# A nanobody against the regulator MerD

The target was the transcriptional regulator MerD, from a mine drainage metagenome, possibly a single domain of it: MSDPSRYTISQVARTARVISQARAYRVMELVRPCAVTAAGYQFFDDIGVERVCFIAVATRAGLPLVDLAKLLSSLDQGHSEEFQEACLQLHQRLKERRRSLTHFRRLLNRICTNAGMQSGPGITP

The starting nanobody was: EVQLVESGGGLVQTGDSLRLSCAASGSISSSYAMAWFRQAPGKQRELVARVSGGGDTYYADFAKVRFTISRDTAKQTVYLQMSSLRPEDTAVYYCAVQGAFQYYWGQGTQVTVSS

The site combined helical residues of the target, including Ile47, Glu50, Arg51, Phe54 and Leu72 through Gln77, with a strand at Cys34 to Val36 and loop residues such as Arg6 and Arg32. Numbering is sequential along each chain, without an antibody scheme. Every structure and binding outcome here came from computation, not from experiment.

## The binder loops near target Ile47

We began with Ser31→Tyr in CDR1, where the serine grazed target Ile47. This was predicted to be neutral, and the starting sequence remained the working design. The tyrosine only brushed target Asp46 and Ile47, so its extra bulk apparently found little use.

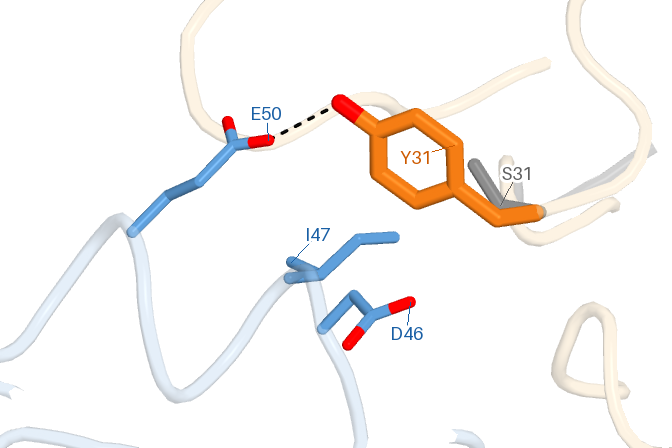
Ser31→Tyr beside target Asp46, Ile47 and Glu50, with the old side chain gray, the new one orange and target residues blue. The close-ups each come from a single predicted structure, whose polar contacts are dashed; the text follows the consensus of the predictions, so the two can differ.

Gly99→Pro altered a CDR3 residue that also lay at the edge of target Ile47. The calculation disfavored it. Proline made the same faint contact, so the cost may have come from restricting the loop's backbone.

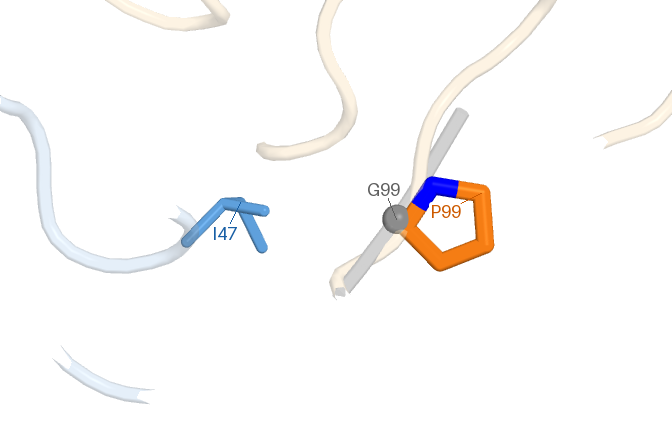
Gly99→Pro near target Ile47.

Next came Tyr32→Ile/Gly54→Ile/Gln98→Ile. Binder Tyr32 and Gln98 skimmed target Ile47, Gln98 also skimmed target Asp76, and Gly54 had no stable partner. The set was predicted to impair binding. No reliable complex emerged, leaving no contacts from which to assign blame.

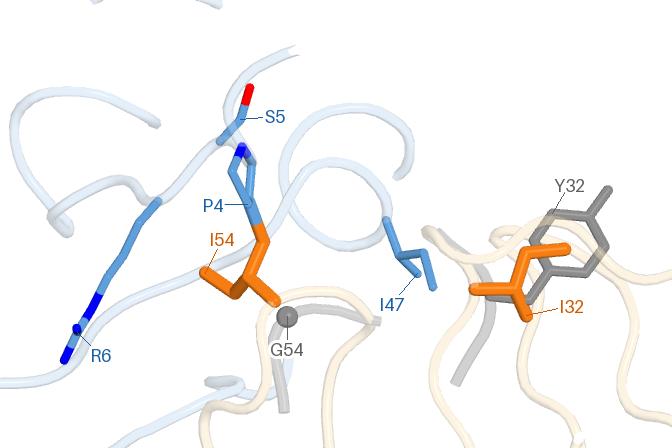
Gly54→Ile and Tyr32→Ile with target Pro4, Ser5, Arg6 and Ile47.

## CDR2 and the flank of CDR3

Gly54→Glu put a charge on that unengaged CDR2 position. Predicted binding was about the same, and glycine stayed. The nanobody adopted a different pose, in which the glutamate only grazed target Gln77.

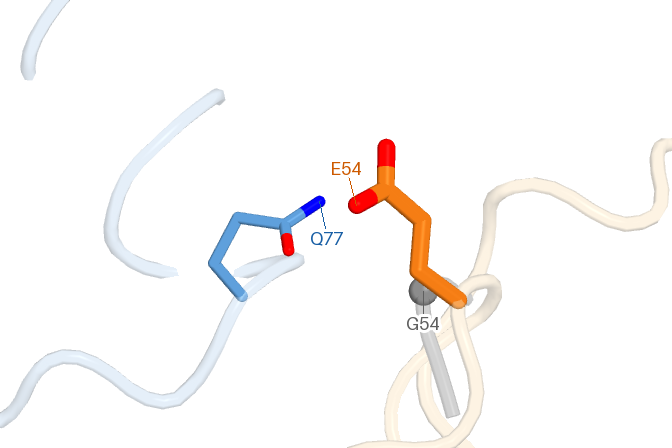
Gly54→Glu near target Gln77, with the old binder laid onto the new pose.

Asp56→Ser/Gln98→Lys/Tyr103→Ile changed the lightly engaged Gln98 and two well-connected residues. Binder Asp56 formed a salt bridge with target Arg6 and rested on Ala35, while Tyr103 hydrogen-bonded to target Arg51 and Asp76 and lay against Leu75 and Asp76. The combination was predicted to be deleterious. The model could not place this binder with confidence; removing so much polar anchoring at once was a possible cause.

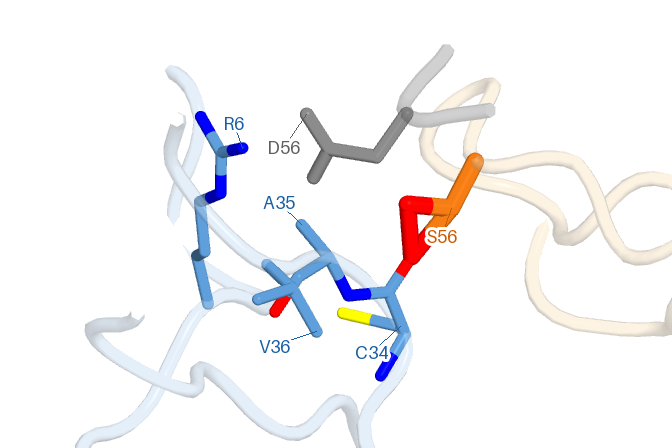
Asp56→Ser with target Arg6, Cys34, Ala35 and Val36.

Tyr103→Gln then replaced that same hydrogen-bonding CDR3 tyrosine on its own. It was predicted to improve binding and became the working design. Glutamine kept only the packing against target Leu75, so the contacts did not explain the gain. Perhaps a slimmer, flexible side chain let the loop settle more comfortably.

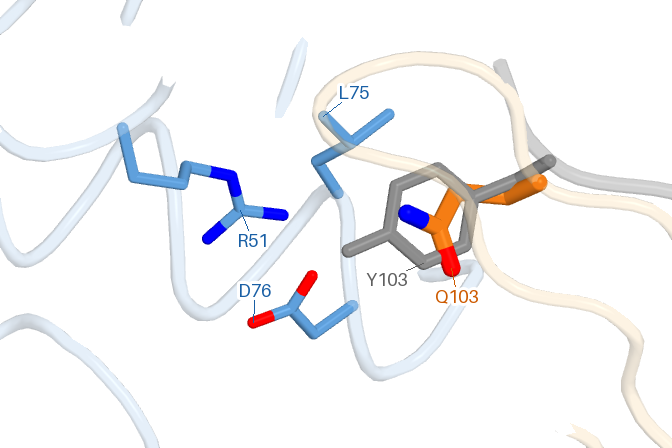
Tyr103→Gln beside target Arg51, Leu75 and Asp76.

## Around target Arg32 and the strand

Ser52→Tyr enlarged a CDR2 residue that just reached target Cys34 and Asp45. The calculation favored it, and it was carried forward. The tyrosine lay against target Cys34 and hydrogen-bonded to the backbone of Pro33. In the framework, binder Gln44 gained a hydrogen bond to target Glu82, and Arg45 a backbone hydrogen bond with target His79, so the benefit may have been spread across the interface.

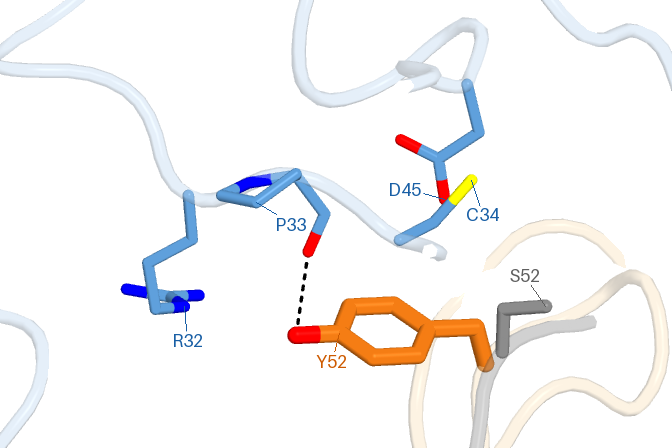
Ser52→Tyr with target Arg32, Pro33, Cys34 and Asp45.

Arg50→Gln removed a binder positive charge that pressed against the equally positive target Arg32. The substitution was predicted to impair binding. Glutamine did hydrogen-bond to target Arg32, but binder Gln98 lost its bond to the backbone of target Asp76. In this setting, that loss may have outweighed the relief of repulsion.

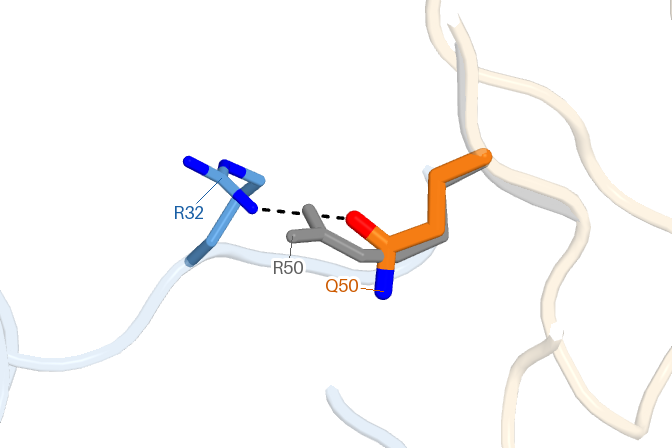
Arg50→Gln beside target Arg32.

With Tyr58→Met, we came to a CDR2 residue that had no lasting target contact. The predicted effect was neutral, and tyrosine was retained. Methionine found no steady partner either.

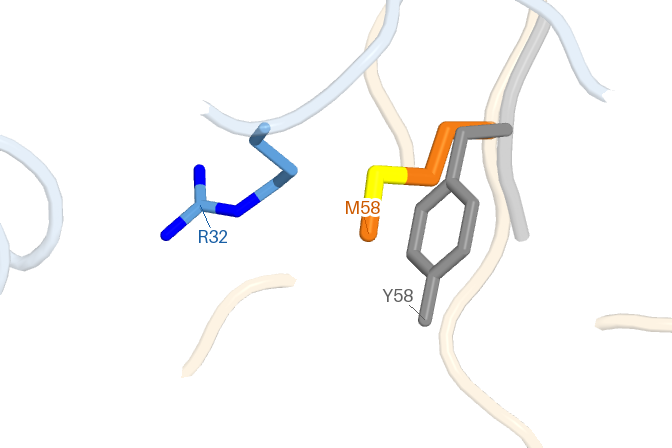
Tyr58→Met near target Arg32.

## The helical patch and its CDR2 counterpart

Arg50→Gln/Tyr58→Met/Phe101→Trp combined the previous two substitutions with one in CDR3, where Phe101 nestled against target Arg51, Phe54 and Leu72. This design was strongly disfavored by the calculation. Yet tryptophan kept those partners, reached target Leu75 and hydrogen-bonded to Glu50, while binder Gln50 bonded to target Arg32 and Met58 leaned on it. These plausible contacts offered no explanation for the drop.

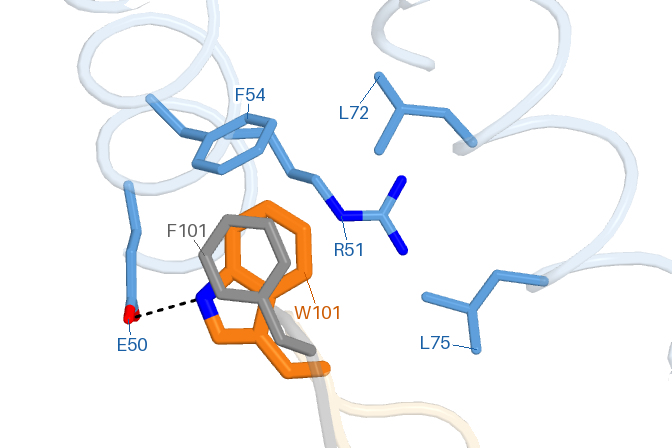
Phe101→Trp among target Glu50, Arg51, Phe54, Leu72 and Leu75.

Tyr52→Arg/Gly99→Ile/Phe101→Leu replaced the tyrosine on target Pro33 and Cys34, the glycine near target Ile47 and Arg51, and the ring on the helical patch. It was predicted to be highly deleterious. No dependable binding mode was found. Lost aromatic packing, added charge near target arginines or a crowded CDR3 could each have contributed.

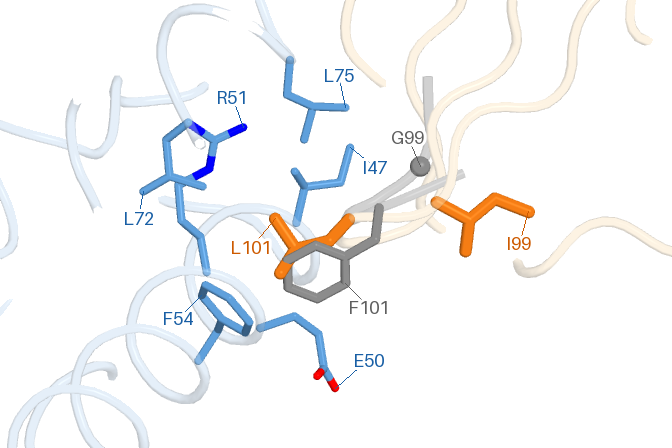
Phe101→Leu and Gly99→Ile with target Ile47, Glu50, Arg51, Phe54, Leu72 and Leu75.

Asp56→Asn neutralized the binder residue that paired with target Arg6 and touched Ala35. The calculation registered little change, so aspartate stayed. Asparagine gave up the salt bridge but hydrogen-bonded to the backbone of target Pro33, paired main chain to main chain with Cys34, and packed against Cys34 and Ala35. Other contacts shifted too: binder Ser31 and Tyr32 settled onto target Ile47, while Tyr52 lost its bond to target Pro33. Gains and losses seemingly cancelled.

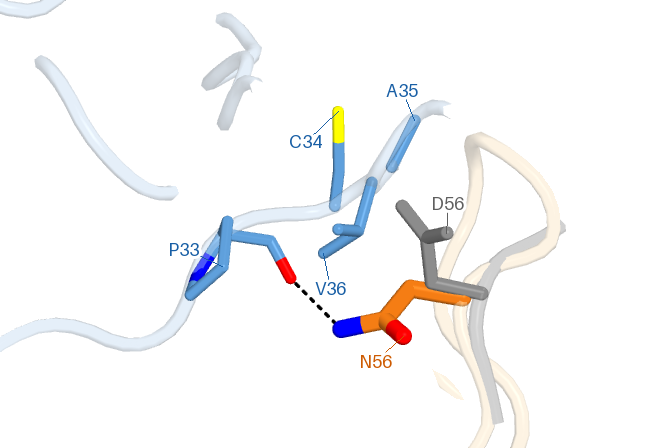
Asp56→Asn with target Pro33, Cys34, Ala35 and Val36, the old binder laid onto the new pose.

## CDR1 and target Ile47

Ser31→Tyr was tried again in the current working design, where the serine still only skirted target Ile47. Once more it was predicted to be neutral and was not kept. This time the ring packed against target Asp46 and Ile47 and hydrogen-bonded to Glu50, so even well-formed contacts here brought no evident benefit.

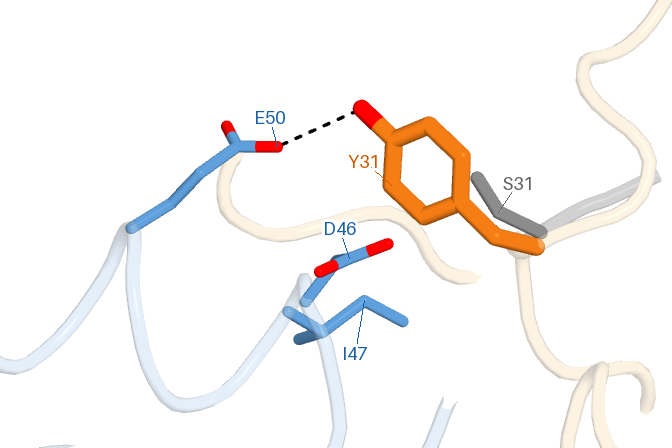
Ser31→Tyr with target Asp46, Ile47 and Glu50.

Ala33→Ile enlarged another CDR1 residue on the fringe of target Ile47. Predicted binding scarcely moved, and alanine remained. Isoleucine made a fuller hydrophobic contact with target Ile47, suggesting that this spot tolerated bulk without rewarding it.

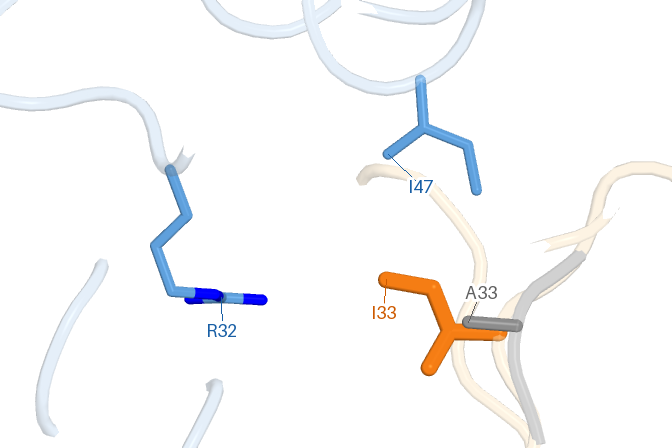
Ala33→Ile between target Arg32 and Ile47.

## Across the CDR2 and CDR3 faces

Arg50→Gln/Tyr52→Ser/Phe101→Trp changed the arginine against target Arg32, the tyrosine on target Pro33 and Cys34, and the phenylalanine on target Arg51, Phe54 and Leu72. It was predicted to be beneficial and became the working design. Binder Gln50 hydrogen-bonded to target Arg32, and Trp101 extended its packing to target Glu50 and Leu75 while bonding to Glu50. The restored Ser52 made only slight contact. Binder Leu47 and Tyr58 closed onto target Arg32, although framework Phe37 and Gln44 lost contacts.

The earlier, strongly disfavored design with Gln50 and Trp101 differed only in having Tyr52 and Met58. The pair's value therefore seemed to depend on its CDR2 neighbors, and no single substitution could take the credit.

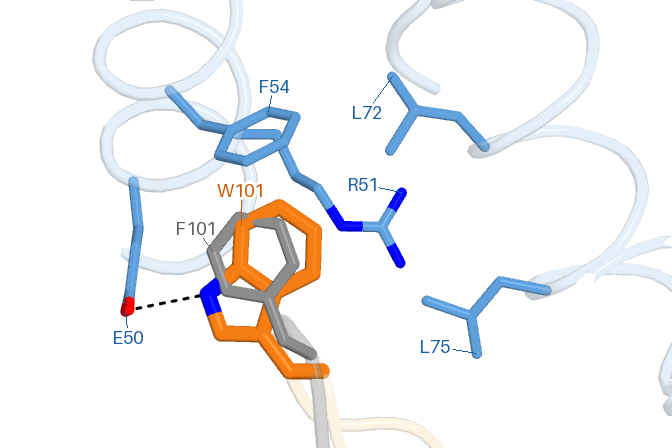
Phe101→Trp with target Glu50, Arg51, Phe54, Leu72 and Leu75.

Tyr32→Arg/Gln98→Leu/Gln103→Arg followed. Binder Tyr32 grazed target Ile47, Gln98 now hydrogen-bonded to target Arg32 and the Asp76 backbone, and Gln103 rested on target Leu75. The calculation predicted a large impairment. Leucine could make neither of Gln98's bonds, and Arg103, despite a salt bridge with target Asp76, sat close to target Arg32 and Arg51. Binder Trp101 and Trp105 also lost packing. Repulsion and lost hydrogen bonds were likely contributors.

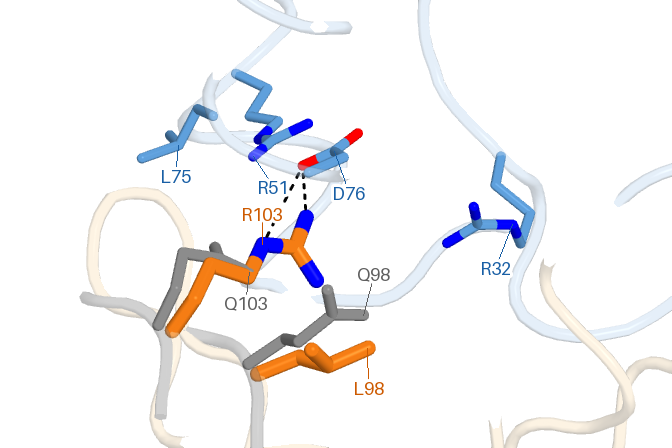
Gln103→Arg and Gln98→Leu with target Arg32, Arg51, Leu75 and Asp76.

Ala100→Asn altered a CDR3 residue that sat against target Glu50 and made a backbone hydrogen bond with Arg51. It was predicted to be severely deleterious. Asparagine preserved both interactions and added a hydrogen bond to target Glu50, so the contacts did not account for the result. The space may have been too tight for a larger, polar group.

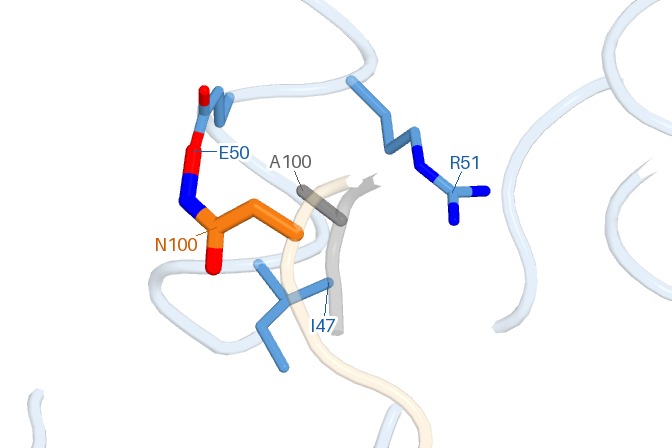
Ala100→Asn beside target Ile47, Glu50 and Arg51.

In Tyr32→Ile/Gly54→Leu/Asp56→Glu, the original binder residues grazed target Ile47, grazed target Pro4, and bridged to target Arg6 while covering Cys34 and Ala35, respectively. The calculation heavily disfavored the set. Leu54 took over the surface around target Pro4, Arg6, Cys34 and Ala35, while Glu56 lay on Val36 without the salt bridge. Binder Leu47 and Gln98 lost their hold on target Arg32, suggesting that the added bulk had displaced the nanobody.

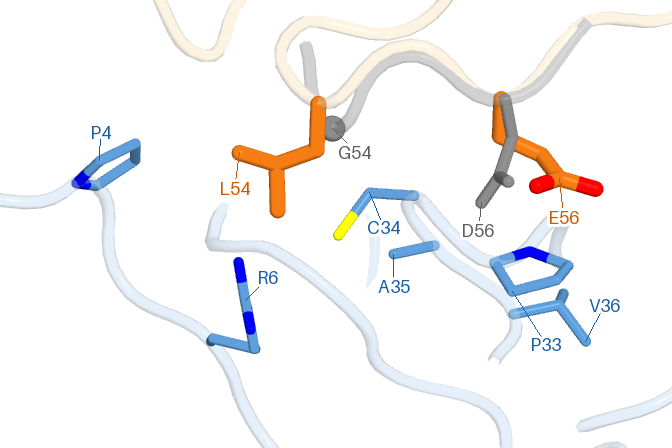
Asp56→Glu and Gly54→Leu with target Pro4, Arg6, Pro33, Cys34, Ala35 and Val36, the old binder laid onto the new pose.

## What this surface asks of a binder

The best design overall carried Arg50→Gln/Phe101→Trp/Tyr103→Gln. It was predicted to bind far better than the start, with moderate confidence in the modelled interface: EVQLVESGGGLVQTGDSLRLSCAASGSISSSYAMAWFRQAPGKQRELVAQVSGGGDTYYADFAKVRFTISRDTAKQTVYLQMSSLRPEDTAVYYCAVQGAWQQYWGQGTQVTVSS

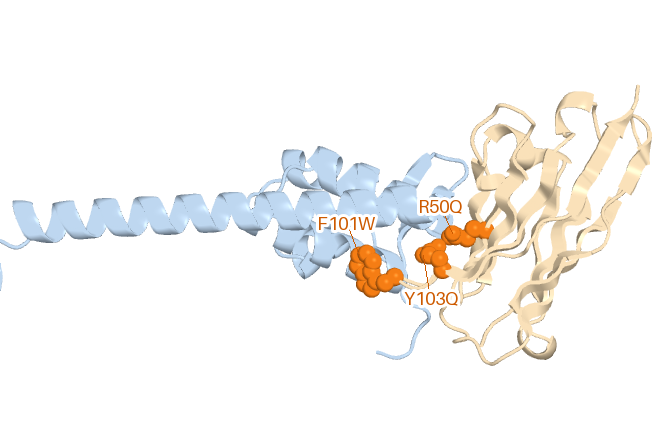
The whole final complex, target pale blue and binder pale orange, with side chains that differ from the start as orange spheres.

In CDR3, the predictions favored a large aromatic at binder position 101 on the patch around target Phe54, Leu72 and Leu75, a small alanine at 100, glycine over proline at 99, and glutamine over tyrosine at 103. Framework Arg45 and Trp105 supported this face at target Gln77.

Around target Arg32, they favored neutral hydrogen-bonding glutamines at binder positions 50 and 98, with packing from Leu47 and Tyr58. Gln50 was favored only in company with Trp101, Ser52 and Tyr58. Against the target strand, binder position 56 accepted either aspartate or asparagine.

Extra bulk at binder positions 31 and 33 earned nothing in the calculation. The things to avoid were proline at 99, asparagine at 100 and, more tentatively because they came in combinations, bulky hydrophobics at 54 and new positive charge near target Arg32 and Arg51.